# Recognition of a sulfurtransferase by a nanobody

The target is a rhodanese-related sulfurtransferase from the Terrabacteria group.

Target sequence: MSILADIQKWYASNCDGEWEHGFGITINTLDNPGWSVTINLKDTNLEGKNFEPFQNEASEERWIYCSVEENKFRGAGDETKLEEILKVFLDWAFVAKRRLVETARTAH

Starting nanobody, numbered sequentially along the chain: QVQLVESGGGLVQAGASLRLSCAASGSPYEVIFERIGWYRQAPGKQRELVAAIFILGGFINYADSVKGRFTISRDRAKNMVYLQMNSLKPEDTAVYYCNFRVQKEQKLWASWGQGTQVTVSS

Here is the predicted structure of the unmutated complex.
Amino acid sequence: MSILADIQKWYASNCDGEWEHGFGITINTLDNPGWSVTINLKDTNLEGKNFEPFQNEASEERWIYCSVEENKFRGAGDETKLEEILKVFLDWAFVAKRRLVETARTAH
Amino acid sequence: QVQLVESGGGLVQAGASLRLSCAASGSPYEVIFERIGWYRQAPGKQRELVAAIFILGGFINYADSVKGRFTISRDRAKNMVYLQMNSLKPEDTAVYYCNFRVQKEQKLWASWGQGTQVTVSS
């Protein structure tokens, strides 16, 4: 399923007449080439879930940061990173559903 | 407005140590993301990340080529960031830049220092 469809499903599953009034998902461009994503985690099943901060900087022009703080997922990246930010979030949100058929990582 | 000044570069022999300093000056931050890092650029190469620290989360990332040899640290009271470089190799020769990347609302700022030369002779 597409990243766009998955983010829509996650948003819809958290709409309960109250949560969405807190602007559950906000996606903005930045005043320099880039994207900013904020997702409200308060009163969702992700509230309090551990998130390992994600960072990759291939160059000064190609970068991404994702973190969770104070019940918000926050992602930012260069102009090419919107989809990756959303994928980082979705992979974290659905960890149990995205686990590969193989068991935990094993050295071979 | 954040201004960055690097210092501590020089010419050293392979195996030596250097400590780079980055002095930041300006107001305290009200930011969504705030991170400071060291980049380097060797002649004819792209500028590459060496080490970065997320100010709020304390997360630290190192390039694979420097892991175990370089340590980034921060003195919050003095608004200083340091790069301790041990076991230096000729391939570490580059101009080293301190970089500050910060997001406040929908604004993204990147501030760069002028750089400090590190030269490692064999």

All structures and binding changes described here are computed predictions, not experimental observations.

## 1. Position 101

With leucine in place of the binder's Arg101, predicted binding deteriorates. This CDR3 arginine forms a salt bridge with target Glu57, hydrogen-bonds to the Glu60 backbone and lies against Trp63 and Tyr65. Leucine cannot supply the polar interactions, which may explain the decline, although the mutant has no reliable modelled pose.

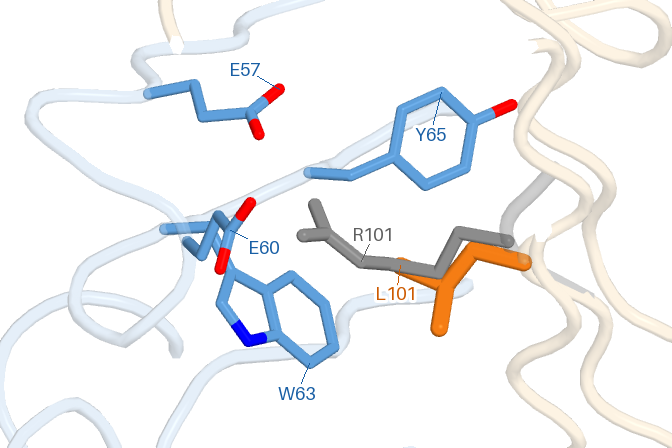
Leucine (orange) in place of Arg101 (gray), with target Glu57, Glu60, Trp63 and Tyr65 (blue). These views use one predicted model apiece and draw its polar contacts as dashes; the text follows the consensus of the predictions, so the two can differ.

## 2. Positions 56 and 61

Set against the starting design, the mutant with isoleucine in place of Leu56 and aspartate in place of Asn61 is predicted to bind less well. In CDR2, Leu56 grazes target Glu69 and Asn61 rests on target Gln55. The mutant's placement is uncertain, and neither substitution can be blamed alone.

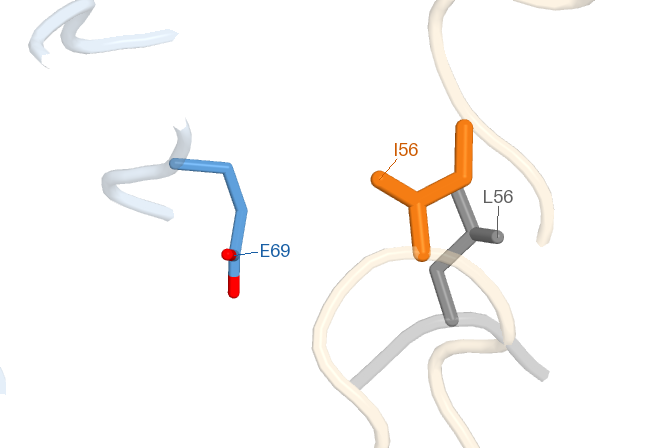
Isoleucine in place of Leu56, with target Glu69.

## 3. Position 56

For serine in place of Leu56, computed affinity improves, making this mutant the current lead. Both side chains only brush target Glu69, so contacts do not explain the gain. A small polar group may be better suited to lying near a carboxylate.

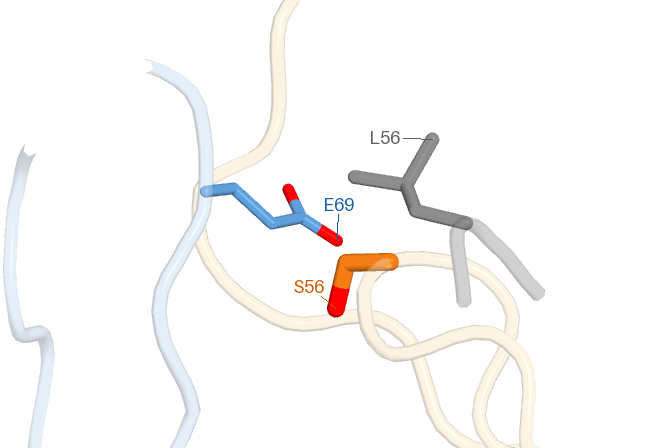
Serine in place of Leu56, with target Glu69.

## 4. Positions 35 and 103

Isoleucine in place of Arg35, with arginine in place of Gln103, is expected to weaken the complex greatly. Arg35 in CDR1 pairs with target Glu57 and engages Tyr65, while Gln103 in CDR3 touches target Leu30 and hydrogen-bonds to Ser36. No dependable pose emerges, and either substitution could be responsible.

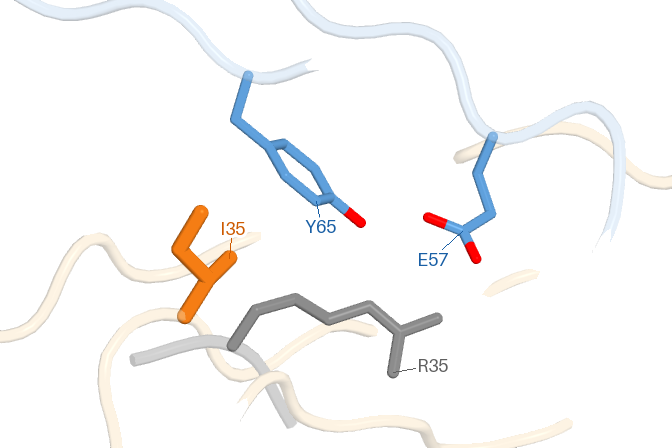
Isoleucine in place of Arg35, with target Glu57 and Tyr65.

## 5. Positions 33 and 56

Introduced together, methionine in place of Phe33 and alanine in place of Ser56 are a predicted setback for binding. The CDR1 ring sits against target Tyr65, Arg74, Gly75 and Ala76, whereas Ser56 hardly reaches target Glu69. Flexible methionine may cover the ring's patch less well, but the effects are not separated and the new geometry is unresolved.

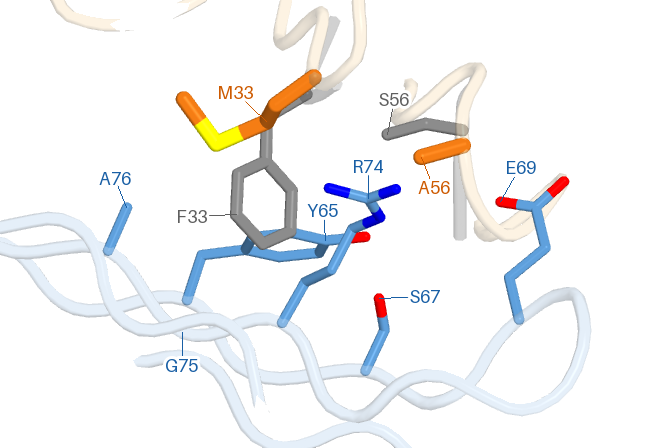
Methionine in place of Phe33 and alanine in place of Ser56, with target Tyr65, Ser67, Glu69, Arg74, Gly75 and Ala76.

## 6. Position 33

With leucine alone in place of Phe33, modelled binding suffers severely, and the nanobody cannot be placed with confidence. Hydrophobicity is apparently insufficient. The strand surface around target Gly75 and Ala76 probably suits a flat ring better than a branched chain.

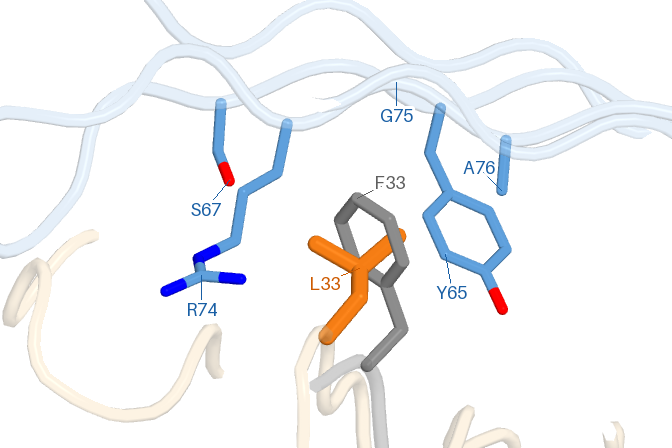
Leucine in place of Phe33, with target Tyr65, Ser67, Arg74, Gly75 and Ala76.

## 7. Positions 101 and 108

For histidine in place of Arg101 and arginine in place of Leu108, predicted binding deteriorates sharply. Leu108 in CDR3 nestles against target Leu30, Asn32 and Trp63. Arginine would bring charge to that largely nonpolar patch, while shorter histidine would probably lose the salt bridge to target Glu57. Without a trustworthy pose, both explanations remain tentative.

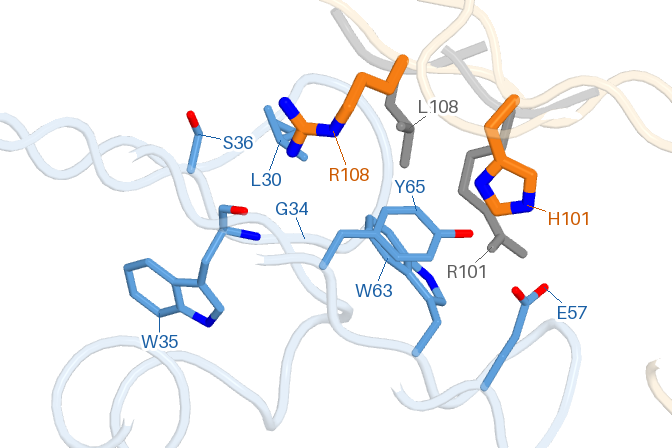
Arginine in place of Leu108 and histidine in place of Arg101, overlaid on the earlier pose, with target residues including Leu30, Glu57, Trp63 and Tyr65.

## 8. Positions 33 and 57

Against the current lead, proline in place of Phe33 with arginine in place of Gly57 gives far inferior computed binding. Proline removes the aromatic ring and constrains the CDR1 backbone, while Gly57 in CDR2 has no steady target contact to lose. Ring loss is a plausible cause, but the pose is uncertain and arginine may contribute.

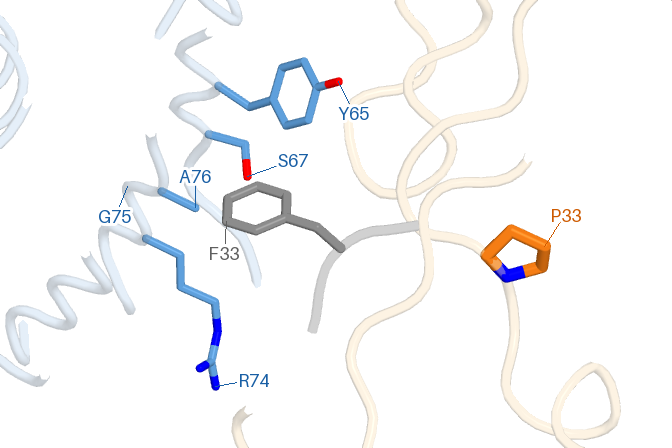
Proline in place of Phe33, overlaid on the earlier pose, with target Tyr65, Ser67, Arg74, Gly75 and Ala76.

## 9. Positions 103, 106 and 107

With valine in place of Gln103, threonine in place of Gln106 and serine in place of Lys107, predicted affinity improves. All three CDR3 substitutions are carried forward.

Val103 trades glutamine's contacts with target Leu30 and Ser36 for packing against Trp63, Tyr65 and Ala76. Thr106 preserves the contact with target Asn28 and the backbone hydrogen bond to Asp31, which Ser107 only skims. The backbone of binder Glu105 now bonds to target Ser36. Nonpolar packing by valine is a likely benefit, though it is not tested alone.

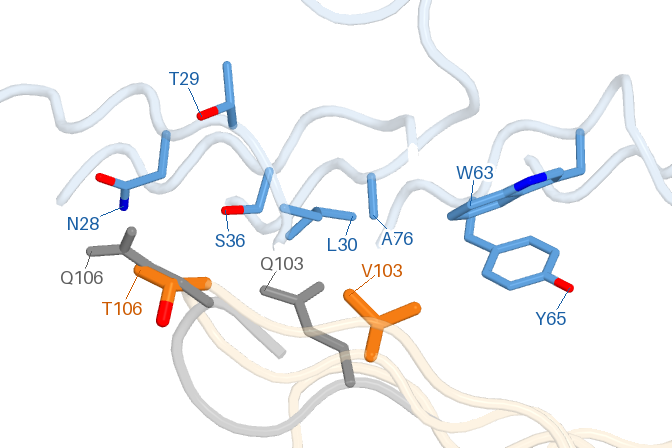
Threonine in place of Gln106 and valine in place of Gln103, with target residues including Asn28, Ser36, Trp63, Tyr65 and Ala76.

## 10. Positions 33 and 107

Tyrosine in place of Phe33, with threonine in place of Ser107, is expected to weaken the complex. Tyr33 meets target Trp63 and Tyr65 but gives up Cys66, Ser67 and Arg74 through Ala76. Binder Arg101 also loses its hold on target Tyr65, while Thr107 settles against target Asp31. The ring's added hydroxyl may force it out of its seat.

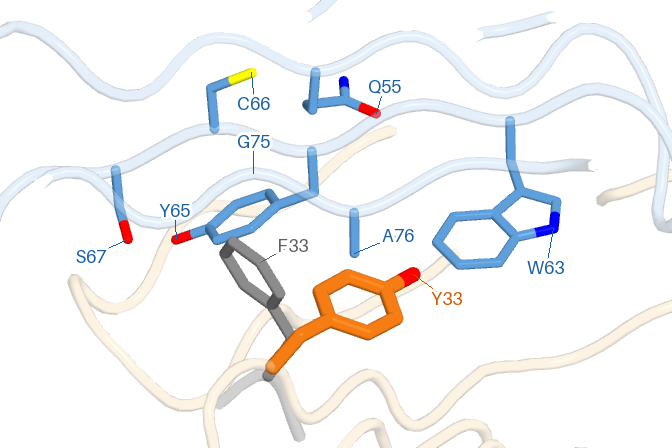
Tyrosine in place of Phe33, with target residues including Trp63, Tyr65, Cys66, Ser67, Gly75 and Ala76.

## 11. Positions 54 and 59

Introduced into the binder's CDR2, methionine in place of Phe54 and valine in place of Phe59 are a predicted improvement for binding, and both are kept. Met54 retains the contacts with target Gln55 and Tyr65. Val59 keeps target Pro53 and Gln55 and adds the target's own Phe54, while binder Asn61 gains a hydrogen bond to the target Glu57 backbone. Less bulk may let CDR2 fit more closely along this strand.

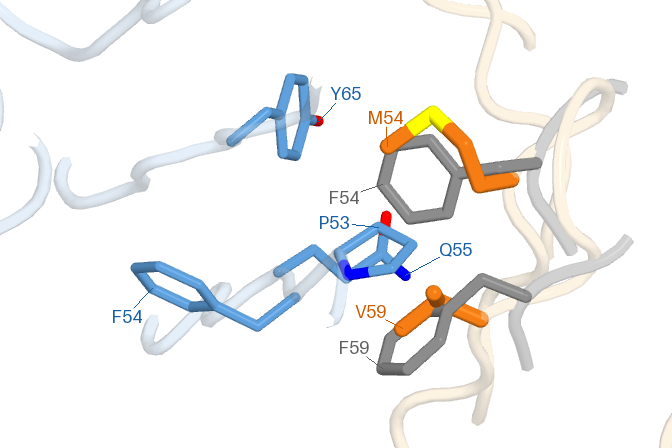
Valine in place of Phe59 and methionine in place of Phe54, with target Pro53, Phe54, Gln55 and Tyr65.

## 12. Positions 35 and 109

With valine in place of Arg35 and serine in place of Trp109, modelled binding improves, and this mutant becomes the current lead. Val35 still touches target Tyr65 but gives up the Glu57 salt bridge, and binder Tyr39 loses its hydrogen bonds to target Glu57 and Glu60. In exchange, the backbones of binder Ala52 and Val59 bond to target Gln55, which may outweigh those losses. Neither residue at CDR3 position 109 contacts the target steadily, although an indirect contribution is possible.

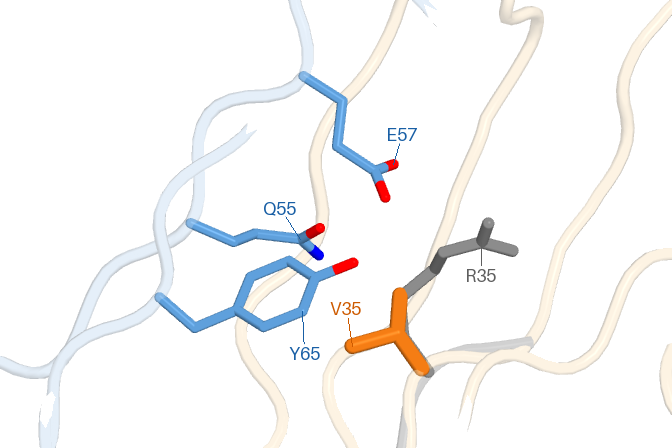
Valine in place of Arg35, with target Gln55, Glu57 and Tyr65.

## 13. Positions 57 and 105

For asparagine in place of Gly57 and isoleucine in place of Glu105, binding is predicted to deteriorate. Asn57 rests on target Pro53, which glycine only brushes. Ile105 keeps the backbone bond to target Ser36 but cannot reproduce glutamate's hydrogen bond to Asn28. That loss may matter, as may the loss of glycine's flexibility.

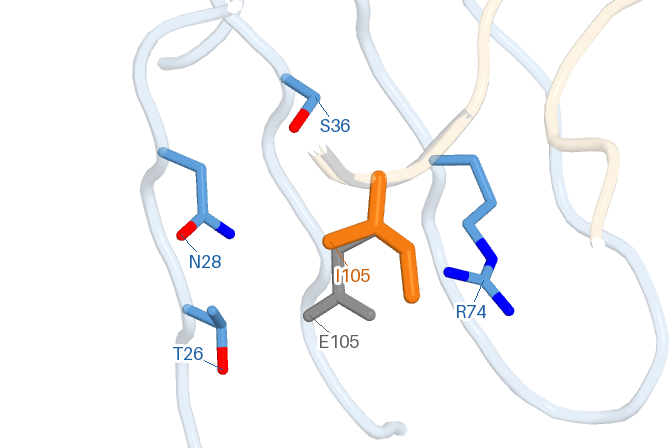
Isoleucine in place of Glu105, with target Thr26, Asn28, Ser36 and Arg74.

## 14. Positions 53 and 107

Compared with the current lead, arginine in place of Ile53 with threonine in place of Ser107 gives inferior predicted binding. CDR2 position 53 scarcely meets target Gln55 either way, and Thr107 again lies against target Asp31. However, binder Ala52 and Val59 lose their backbone bonds to Gln55. Renewed framework contacts with target Glu57 apparently do not compensate.

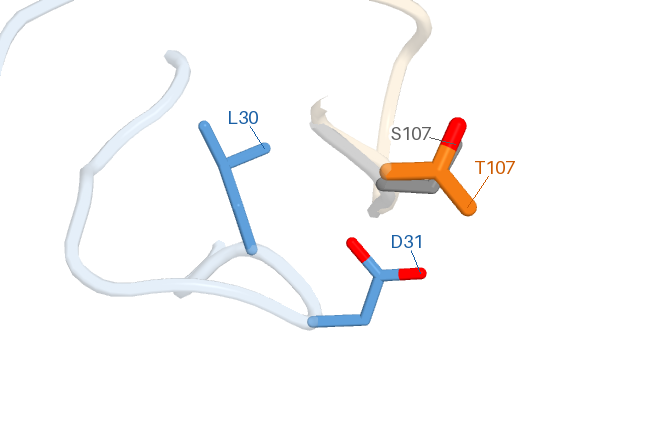
Threonine in place of Ser107, with target Leu30 and Asp31.

## 15. Positions 57 and 104

Computed affinity declines with asparagine in place of Gly57 and threonine in place of Lys104. Asn57 again meets target Pro53, and CDR3 position 104 stays at the fringe of target Leu30 and Ser36. The cost may lie elsewhere: binder Arg101 loses its salt bridge to target Glu57 and its packing against Tyr65, even as binder Glu105 gains a salt bridge to target Arg74.

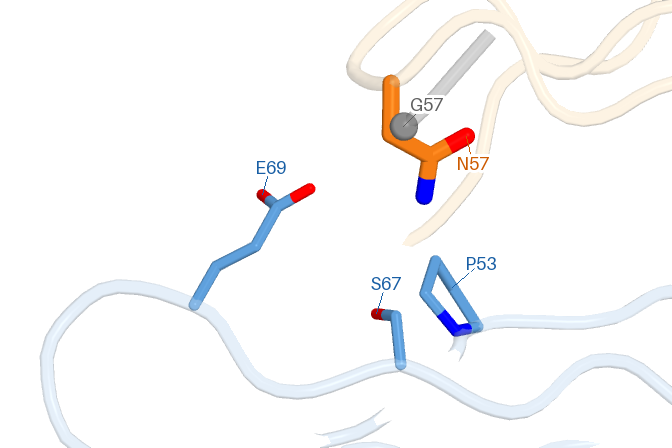
Asparagine in place of Gly57, with target Pro53, Ser67 and Glu69.

## 16. Positions 56 and 61

Histidine in place of Ser56, with threonine in place of Asn61, is expected to weaken the complex. His56 remains marginal beside target Glu69, and Thr61 hydrogen-bonds to target Gln55 where asparagine packs. Binder Val59 loses target Phe54, while binder Tyr39 regains hydrogen bonds. These mixed changes offer no clear explanation.

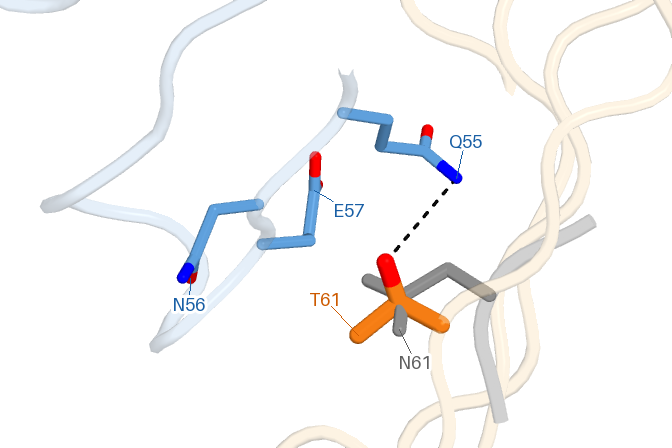
Threonine in place of Asn61, with target Gln55, Asn56 and Glu57.

## 17. Positions 35 and 61

Introduced together, methionine in place of Val35 and tyrosine in place of Asn61 are a large setback for predicted binding. Met35 maintains contact with target Tyr65, but Tyr61 leaves target Gln55 and only grazes Glu57. Binder Ala52 loses its backbone bond to Gln55, and Val59 parts from target Pro53 and Phe54. The added bulk may push CDR2 off this strand.

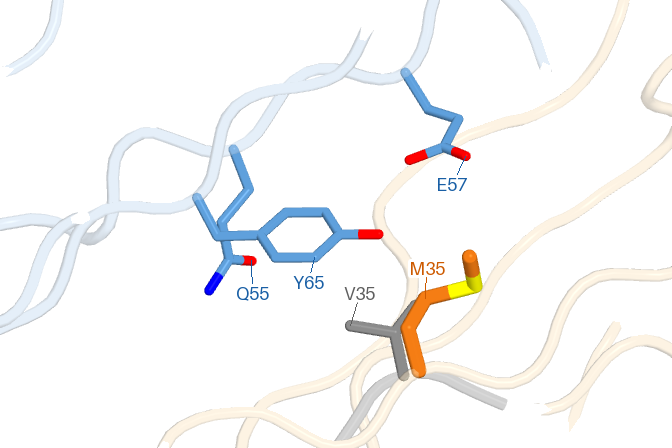
Methionine in place of Val35, with target Gln55, Glu57 and Tyr65.

## What the target asks of a binder

The best design overall is mutant 12, which has a confidently modelled interface and is predicted to bind far better than the start. Its new residues are Val35, Met54, Ser56, Val59, Val103, Thr106, Ser107 and Ser109.

Final sequence: QVQLVESGGGLVQAGASLRLSCAASGSPYEVIFEVIGWYRQAPGKQRELVAAIMISGGVINYADSVKGRFTISRDRAKNMVYLQMNSLKPEDTAVYYCNFRVVKETSLSASWGQGTQVTVSS

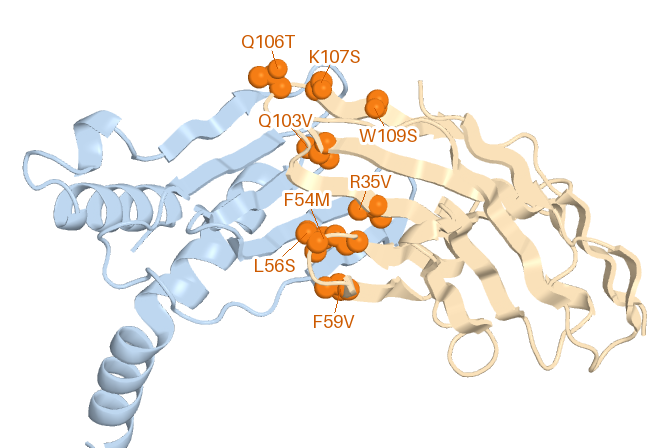
The final complex, with the target pale blue, the binder pale orange and side chains that differ from the start as orange spheres.

The predictions favor a binder that surrounds target Trp63 and Tyr65. Position 33 is best served by an unmodified phenyl ring, and position 101 by an arginine that both packs there and reaches target Glu57. Aliphatic Val103 and Leu108 complete this core, while the CDR3 backbone bonds to target Asp31, Asn32 and Ser36.

Near the target's Gln55 strand, the predictions favor modest side chains in the binder (Val35, Met54, Val59 and Asn61), which appear to leave room for backbone hydrogen bonds. At the edge, they favor small Ser56, Gly57 and Ser107. Most of these preferences come from combined substitutions, so individual contributions remain uncertain. The changes they disfavor are replacing Phe33 or Arg101, adding bulk at positions 35 and 61 together and, more tentatively, placing arginine at 103 or 108.